# Nanobody variants against a DUF2129 domain-containing protein

The target was a DUF2129 domain-containing protein from Candidatus Izimaplasma.

Target sequence: MIKRKSLIVHFRTPKAVKLIENISPVIYYNKKRRYAICYVNEQEQEAKTNELRAIKLVKRVEESLVITDEYQIDFDVK

Starting nanobody, numbered sequentially along the chain: QVQLVESGGGLAQAGGSLRLSCAASGRTISTYNMAWFRQPPGKEREFVAAGSSDDGSRYYADSVKGRFTISRDNAKNTVYLQMNSLKPEDTAVYYCAAFRVSPNSPRIIEFYWGQGTQVTVSS

Predicted starting complex, target first:
Amino acid sequence: MIKRKSLIVHFRTPKAVKLIENISPVIYYNKKRRYAICYVNEQEQEAKTNELRAIKLVKRVEESLVITDEYQIDFDVK
Amino acid sequence: QVQLVESGGGLAQAGGSLRLSCAASGRTISTYNMAWFRQPPGKEREFVAAGSSDDGSRYYADSVKGRFTISRDNAKNTVYLQMNSLKPEDTAVYYCAAFRVSPNSPRIIEFYWGQGTQVTVSS
Repeated sequence: MIKRKSLIVHFRTPKAVKLIENISPVIYYNKKRRYAICYVNEQEQEAKTNELRAIKLVKRVEESLVITDEYQIDFDVK
Repeated sequence: QVQLVESGGGLAQAGGSLRLSCAASGRTISTYNMAWFRQPPGKEREFVAAGSSDDGSRYYADSVKGRFTISRDNAKNTVYLQMNSLKPEDTAVYYCAAFRVSPNSPRIIEFYWGQGTQVTVSS
């Protein structure tokens, strides 16, 4: 099963968001709960996680897995 | 659950404009975050733009900032991508996506893809 790849980036202050965006595209941001969700391709996941964790204003980075029937449809399926 | 159908793709000249539409069915998109991705020839699918359902925040890839605008019309259950100042590098299959984030955790709990629409920009 091909898993959709996203990273959950918990940050200390909203100033971190611009720094996070320089490393990986942000597709969702929650200001009150202080996290961002980034899209990553599978090949870059480990490297991007390490880069994001190196940001001082970042608290932690988690991998997020979403499994749905729609998730089994590859991006290349039209 | 949610079905997404893109339209509005086609052939454009460099410097031109196109407006893509993404019609949703099955559920209303009012509580969904909506996004556009694209897959250029021979490359991996990449993020283009997203719009949050929560506070209306919009996010863009650096390569399209200032040129592309995502918008939605909840009454028509439709999301748009206005593409201005097109470049040959914008040539790709464009995919609409809809997703929800859990109210209880920072996790994506639903994610749906459209079938894609081809955009070709000639020089």

All structures and binding effects described here were computed, and none was measured.

## D54Q + F111W

In the nanobody's CDR2, Asp54 hydrogen-bonded to and rested against target Tyr28, while Phe111 in CDR3 lay against target Arg4. Replacing both was predicted to be neutral, so the starting design remained the parent sequence.

Gln54 kept the hydrogen bond but not the packing, and the larger Trp111 met target Ile27 and Ile67. Binder Glu44 lost its hydrogen bond to target Asn41, and binder Tyr59 left target Tyr28. Gains and losses may have cancelled.

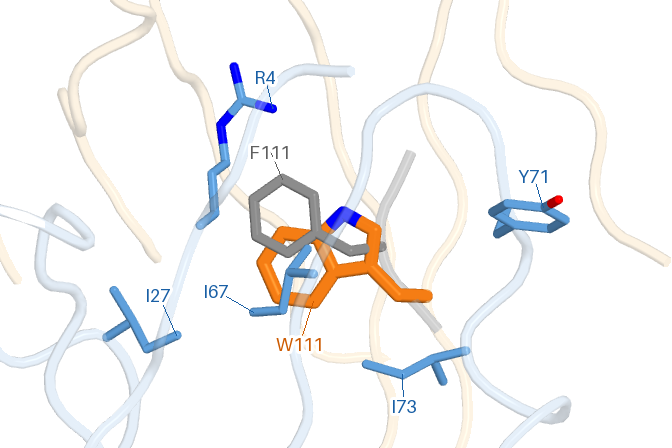
F111W near target Arg4, Ile27 and Ile67, with the old side chain in gray, the new one in orange and target residues in blue. Dashes in these pictures mark polar contacts in a single prediction; the text counts only contacts that most of the models share.

## P106T + I109M

Both replacements were in CDR3, where Pro106 sat against target Ile8 and Tyr35 and Ile109 had no steady partner. Predicted affinity fell sharply, and the variant was dropped.

No reliable binding arrangement emerged. Proline restricts the backbone as well as offering a nonpolar ring, so its loss may have loosened the loop, although Met109 could also have contributed.

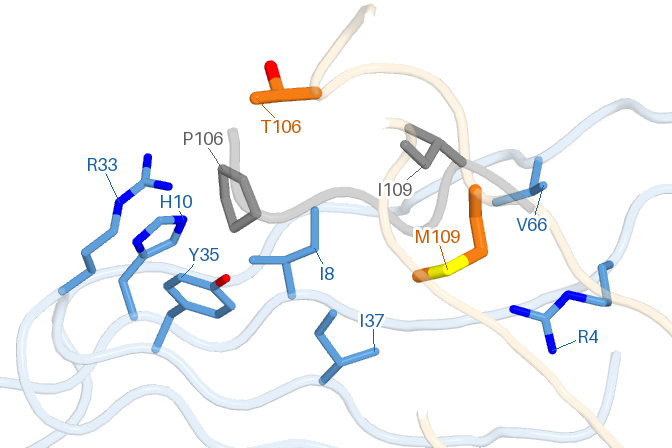
P106T + I109M laid onto the earlier design's pose, near target Ile8, Tyr35 and Ile37.

## S52N + F111W

Ser52 in CDR2 only grazed target Tyr28, and binder Phe111 again started against target Arg4. This variant scored above the starting design and became the parent sequence.

Asn52 lay against target Tyr28 and hydrogen-bonded to the backbone of Tyr29, while Trp111 reached target Ile27 and Ile67. Binder Tyr59 lost touch with target Val26. Asparagine's amide extends farther than serine's hydroxyl, which plausibly brought the backbone within reach. Neither replacement was tested alone, so the credit stayed with the pair.

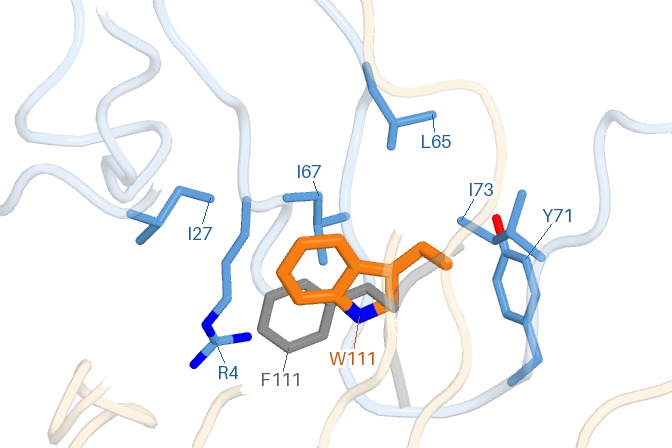
F111W among target Arg4, Ile27, Leu65 and Ile67.

## N52W + F99R

Binder Asn52 engaged target Tyr28 and the Tyr29 backbone, and Phe99 in CDR3 covered target Ile27 and Tyr28. The modelled interaction got much weaker, and the parent sequence was kept.

The variant could not be placed with confidence. Tryptophan may have been too bulky for the asparagine's site, and arginine would have brought a charge to a largely nonpolar patch.

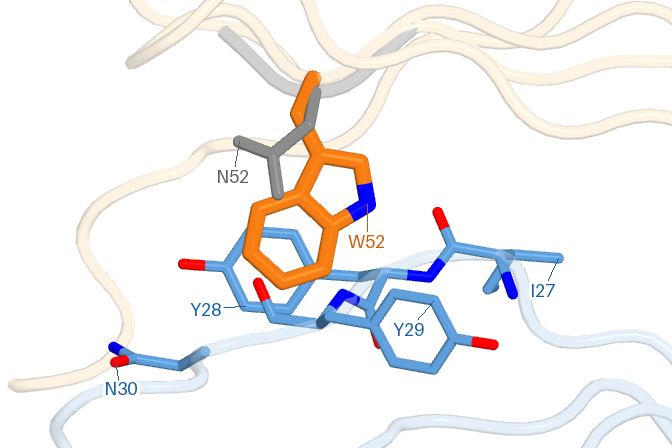
N52W laid onto the earlier design's pose, beside target Ile27, Tyr28 and Tyr29.

## R107G + E110D

In CDR3, Arg107 touched target Ile8 and formed a salt bridge with Glu62, whereas Glu110 just brushed target Phe75. These replacements were expected to hurt and were not retained.

Gly107 made only faint contact, and Asp110 none that persisted. Elsewhere, binder Tyr59 regained target Val26, binder Pro106 reached target His10, and the binder's Asn104 backbone bonded to target Arg33. The lost charge pair and glycine's flexibility probably outweighed those additions.

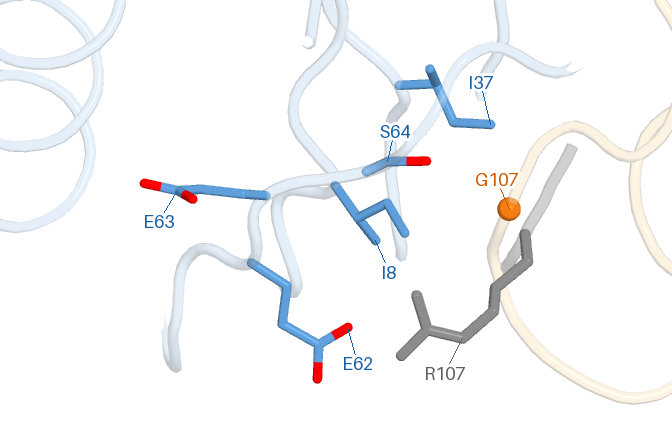
R107G near target Ile8, Glu62 and Ser64.

## F99L + V101Y + P106W

Within CDR3, Phe99 contacted target Ile27 and Tyr28, Val101 contacted target Tyr28, Tyr35 and Ile37, and Pro106 contacted target Ile8 and Tyr35. The variant scored far below the parent sequence and was set aside.

Its position on the target was uncertain. Two compact residues had become large aromatics while an existing aromatic ring was removed, which may have spoiled the loop's fit.

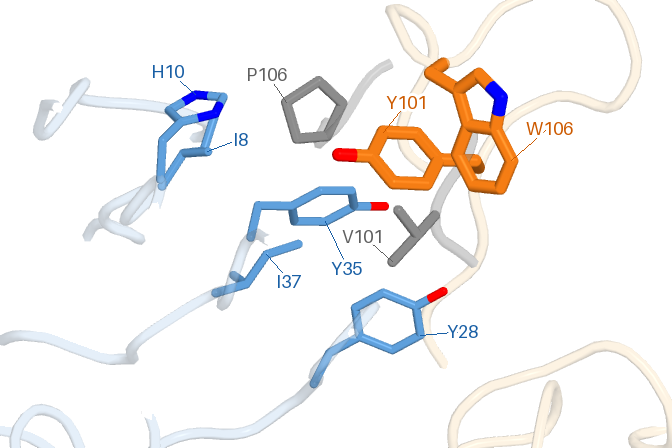
V101Y and P106W laid onto the earlier design's pose, near target Ile8, Tyr28, Tyr35 and Ile37.

## Y59L + I108F

Tyr59 in CDR2 ran along target Ile27, Tyr28 and Tyr29 and hydrogen-bonded to the Tyr29 backbone. Ile108 in CDR3 touched target Ile37 and Leu65. Predicted affinity rose, making this variant the parent sequence.

The nanobody shifted on the target. Leu59 gave up the hydrogen bond but spanned target Val26 through Tyr29, and Phe108 lay against target Leu65 and Ile67. Binder Ile109 took over target Ile37, while binder Arg107 settled against target Glu62 and paired backbones with Leu65. Binder Ala50 drew away from target Ile27, and binder Trp111 from target Ile67. The benefit likely came from the rearranged nonpolar packing and backbone pairing together.

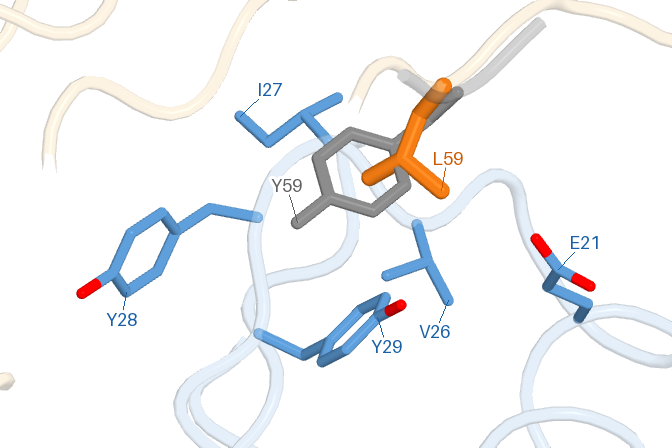
Y59L alongside target Val26, Ile27, Tyr28 and Tyr29.

## P106Y + F108W

Binder Pro106 rested on target Ile8 and Tyr35, and binder Phe108 on target Leu65 and Ile67. Enlarging both was predicted to be deleterious, so the parent sequence stood.

Tyr106 traded target Ile8 for His10 and Arg33, while Trp108 found no new partners. Binder Glu44 gained target Ile2, but binder Val101 lost target Tyr28 and binder Arg107 lost its packing against target Glu62. The larger rings may have displaced their neighbors in the loop.

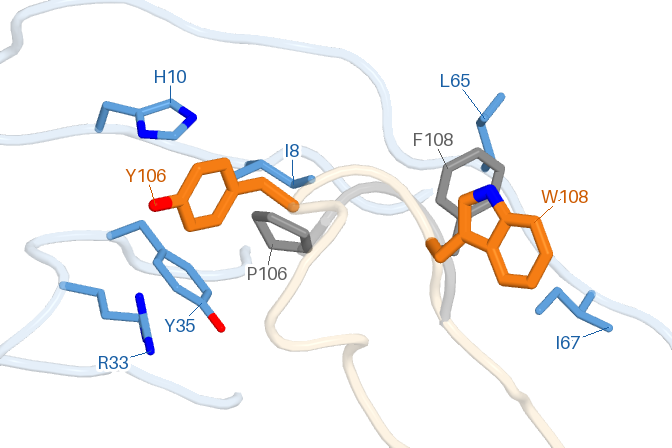
P106Y + F108W with target Ile8, His10, Arg33, Tyr35, Leu65 and Ile67.

## V101F + I109Y + W111L

In CDR3, Val101 touched target Tyr28 and Tyr35, Ile109 touched target Ile37, and Trp111 touched target Ile27. Predicted affinity fell steeply, and none of these replacements was kept.

Phe101 met target Tyr28 and Ile37, Tyr109 moved to target Leu65 and Val66, and Leu111 hardly reached the target. Binder Arg107 formed a salt bridge with target Glu62, but binder Phe47 lost target Pro25. Neither position 99 nor 111 of the binder still covered target Ile27, a likely source of the decline.

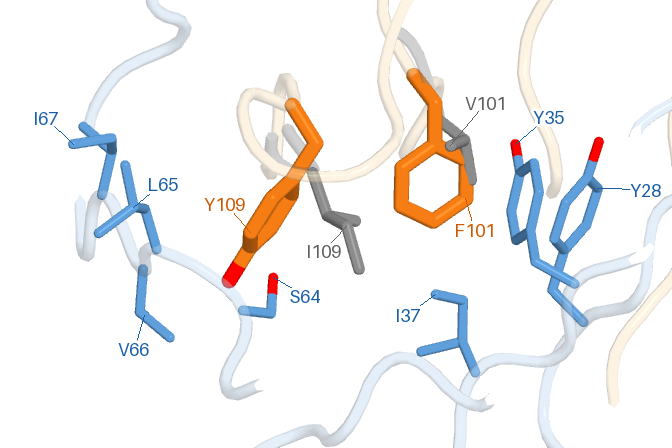
V101F and I109Y near target Tyr28, Ile37, Leu65 and Val66.

## F99W + F108Y + I109T

Binder Phe99 lay on target Ile27 and Tyr28, binder Phe108 on target Leu65 and Ile67, and binder Ile109 on target Ile37. The variant scored well below the parent sequence, a large drop, and was discarded.

Trp99 added target Ile37, and Tyr108 kept the old partners. Thr109 hydrogen-bonded to target Ser64 and paired backbones with Leu65 and Ile67, while binder Val101 lost target Tyr28. These contacts did not readily explain the result, though burying polar groups can cost more than their hydrogen bonds repay.

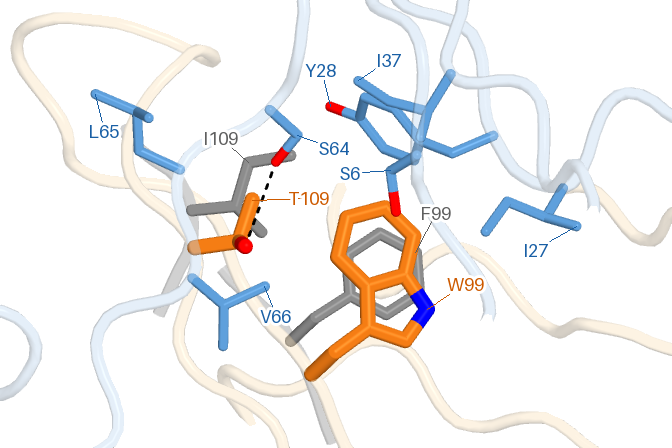
F99W and I109T near target Tyr28, Ile37, Ser64 and Leu65.

## F108V + W111I

The CDR3 ring of Phe108 contacted target Leu65 and Ile67, and that of Trp111 contacted target Ile27. With both replaced, the modelled interaction got weaker, and the parent sequence was unchanged.

The nanobody moved, leaving Val108 just skimming target Ile37 and Ile111 without a stable partner. Although hydrophobic, these side chains were probably too short to cover the same surface.

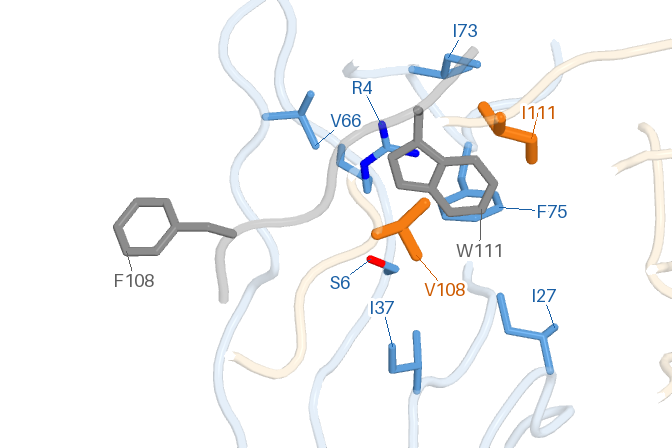
F108V + W111I near target Ile27, Ile37 and Val66.

## N52T + F99W + V101I

Binder Asn52, Phe99 and Val101 all touched target Tyr28. They also reached the target's Tyr29 backbone, Ile27 and Tyr35, respectively. The combination was predicted to be strongly deleterious and was not carried forward.

No dependable model of the complex resulted. Reshaping several side chains around one tyrosine may have crowded it. F99W had now appeared in two poor variants, making it a suspect without isolating it.

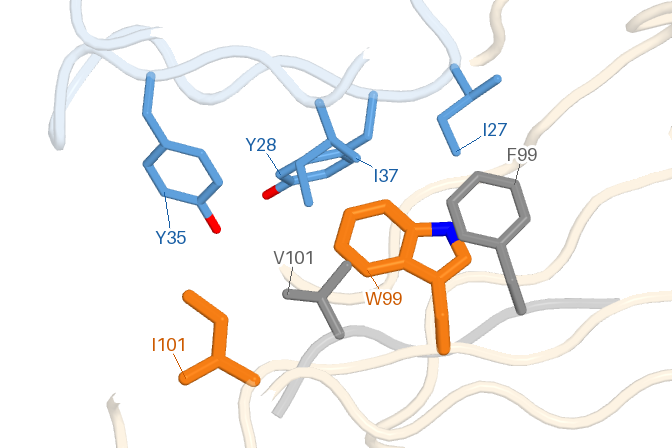
F99W and V101I near target Ile27, Tyr28, Tyr35 and Ile37.

## N52S + R58T + F108I

In CDR2, Asn52 held target Tyr28 and the Tyr29 backbone, while Arg58 made no lasting contact. Binder Phe108 lay against target Leu65 and Ile67. Predicted affinity stayed about level, and the parent sequence was retained.

In a shifted pose, Ser52 only grazed target Tyr28, Thr58 stayed free, and Ile108 took target Ile37 from binder Ile109, which moved to target Phe75. Binder Arg107 lost its packing with target Glu62 and its backbone pairing with Leu65. The loop apparently had a comparable alternative arrangement, and neither Asn52 nor Phe108 seemed indispensable.

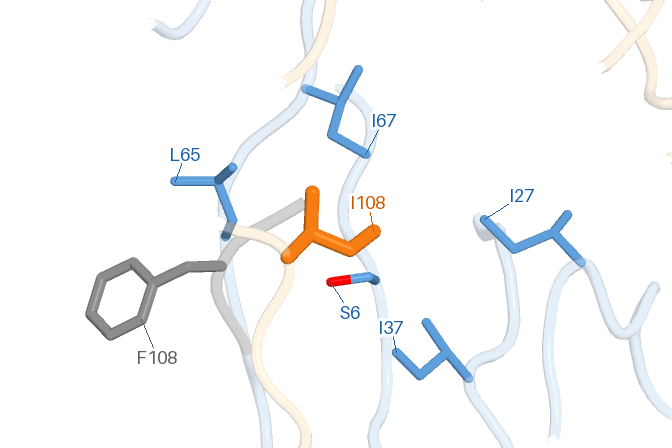
F108I near target Ile37, Leu65 and Ile67.

## F108I + W111G

Binder Phe108 again began on target Leu65 and Ile67, and binder Trp111 on target Ile27. This pair was expected to hurt, so it was left behind.

The pose shifted, Ile108 again displaced binder Ile109 from target Ile37, and binder Arg107 lost the same contacts as before. Gly111 made only slight contact with target Gln72, while framework Lys65 of the binder gained a salt bridge to target Glu21. Since F108I had just appeared in a neutral variant, losing the tryptophan was the likelier cause.

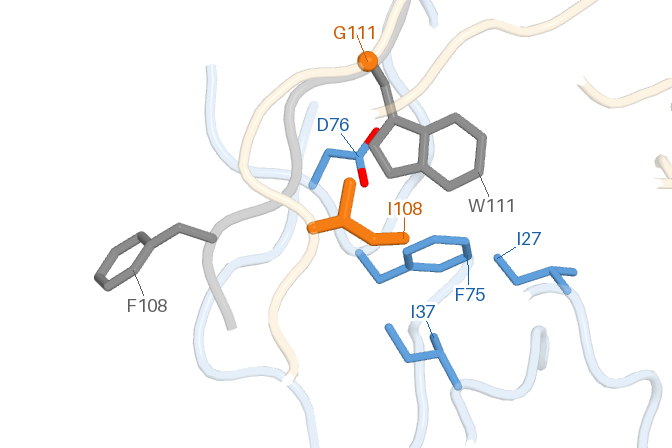
F108I + W111G, with the old binder laid onto the new pose, near target Ile27, Ile37 and Phe75.

## A50P + F99L

Ala50 in CDR2 lightly touched target Ile27, and binder Phe99 covered target Ile27 and Tyr28. The variant scored below the parent sequence and was rejected.

As the nanobody repositioned, Pro50 remained marginal and Leu99 kept only target Ile27. Binder Asn52 exchanged its earlier contacts for backbone pairing with target Ile27 and Tyr29, and binder Ser53 met target Tyr29. Binder residues 52, 54 and 99 all lost interactions with target Tyr28, which probably mattered more than those gains.

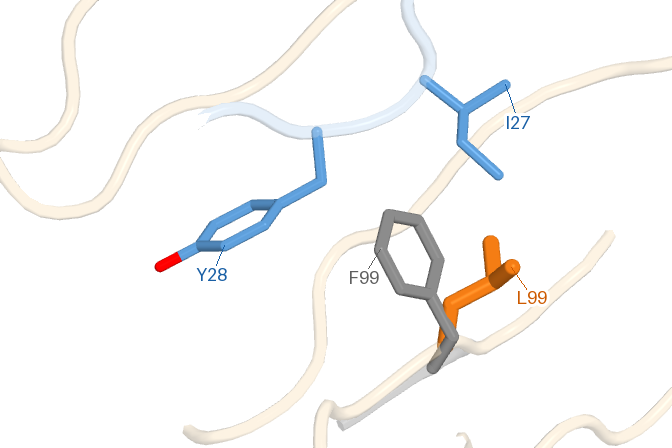
F99L beside target Ile27 and Tyr28.

## A50I + R107N

Binder Ala50 sat at the edge of target Ile27. Binder Arg107 lay against target Glu62, hydrogen-bonded to the Glu63 backbone and paired backbones with Leu65. The modelled interaction became far weaker, leaving the parent sequence in place.

No convincing bound arrangement was found. Asparagine lacks arginine's reach and charge, and isoleucine may not have fitted in alanine's space.

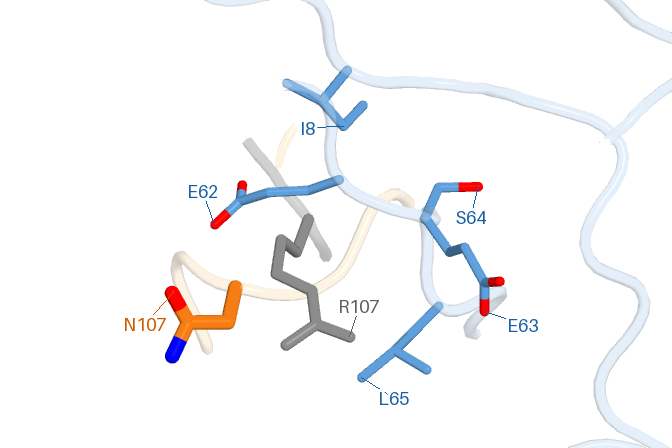
R107N laid onto the earlier design's pose, near target Glu62, Glu63 and Leu65.

## I109V + E110D

In CDR3, Ile109 rested on target Ile37 and Glu110 brushed target Ile67. Shortening each by one carbon lowered predicted affinity, and the variant was dropped.

Val109 only skimmed target Ile37 and residues 64 to 67, while Asp110 stayed peripheral. Looser hydrophobic packing was a plausible reason, although E110D had also been part of an earlier decline.

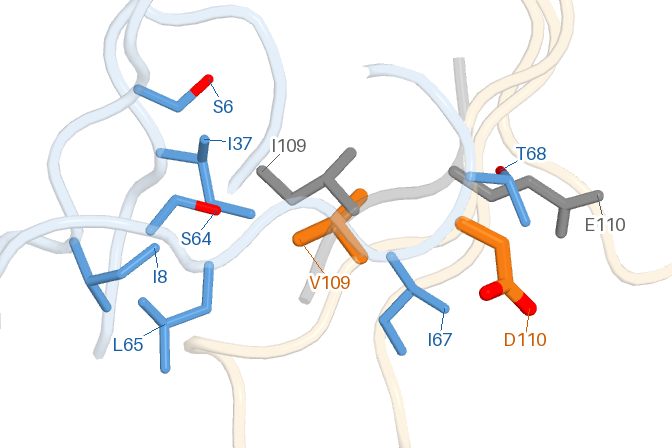
I109V + E110D near target Ile37, Leu65, Ile67 and Thr68.

## S53R + R100W + V101I

Neither Ser53 in CDR2 nor Arg100 in CDR3 steadily touched the target, while binder Val101 contacted target Tyr28 and Tyr35. These replacements were predicted to be beneficial and gave the new parent sequence.

Ile101 bridged target Tyr28 and Ile37, and binder Lys65 formed a salt bridge with target Glu21. Arg53 and Trp100 had no steady partners, but may have influenced loop shape. Isoleucine's extra carbon possibly improved the fit, yet V101I had also been in a much weaker variant with N52T + F99W, so any benefit depended on context.

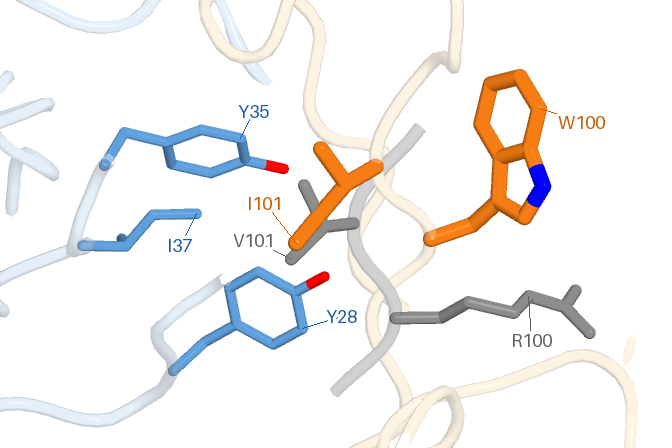
R100W and V101I near target Tyr28, Tyr35 and Ile37.

## L59H + P103M + F108W

Binder Leu59 spanned target Val26 through Tyr29, the binder's Pro103 backbone hydrogen-bonded to target Arg33, and binder Phe108 touched target Leu65. Predicted affinity fell, and the parent sequence was kept.

His59 lost target Val26, and the salt bridge from binder Lys65 to target Glu21 disappeared. Met103 and Trp108 preserved the old contacts. Histidine may have suited this stretch less well than leucine, though the other replacements could have contributed.

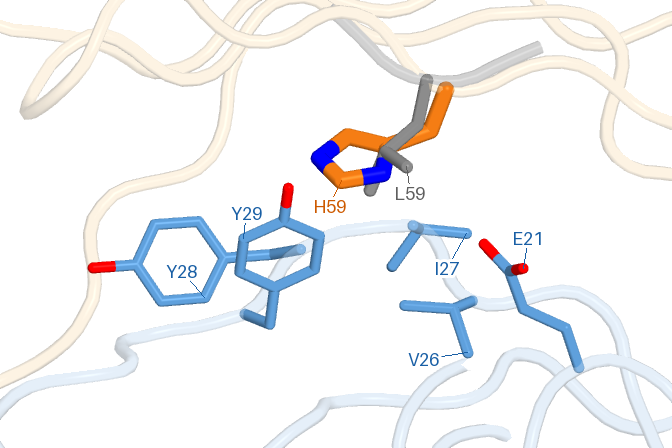
L59H near target Glu21, Val26, Ile27, Tyr28 and Tyr29.

## The final design

The best design carried S52N + S53R + Y59L + R100W + V101I + I108F + F111W. It scored far above the starting nanobody, and its interface was predicted with confidence.

Final sequence: QVQLVESGGGLAQAGGSLRLSCAASGRTISTYNMAWFRQPPGKEREFVAAGNRDDGSRLYADSVKGRFTISRDNAKNTVYLQMNSLKPEDTAVYYCAAFWISPNSPRFIEWYWGQGTQVTVSS

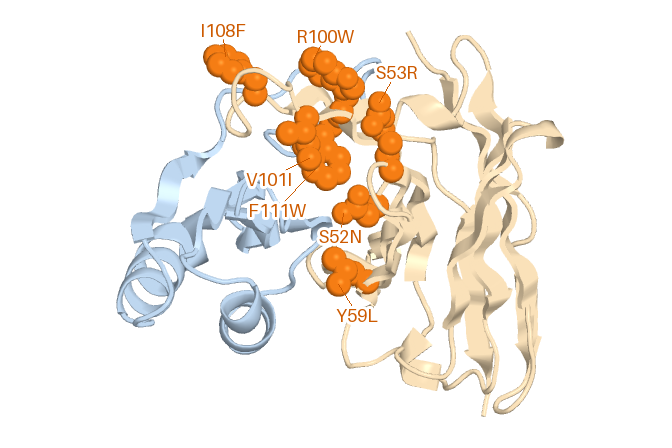
The whole final complex, with the target in pale blue, the binder in pale orange and side chains that differ from the start as orange spheres.

## What the predictions favored for this target

The predictions favored close packing around target Ile27 and Tyr28. In the binder, that meant aromatic rings at Phe47, Phe99 and Trp111, aliphatic side chains at Leu59 and Ile101, and compact polar groups at Asn52 and Asp54 to bond with the target's Tyr29 backbone and Tyr28.

Along CDR3, they favored Pro106 against target Ile8 and Tyr35, a long, positive Arg107 near target Glu62, and Ile109 on target Ile37. Phe108 suited target Leu65, although isoleucine was tolerated in one combination. The binder's framework added Phe37 against target Tyr39 and salt bridges from Glu44 and Lys65 to target Arg4 and Glu21.

Every variant that replaced binder Ala50, Phe99, Pro106, Arg107 or Ile109, or removed Trp111, scored below its parent sequence. So did those with an aromatic at 101, or tryptophan or tyrosine at 108. Because the replacements came in groups, these were patterns rather than isolated effects. Overall, the predictions favored side chains sized to their sites, and gave no dependable reward for extra bulk or hydrogen bonds.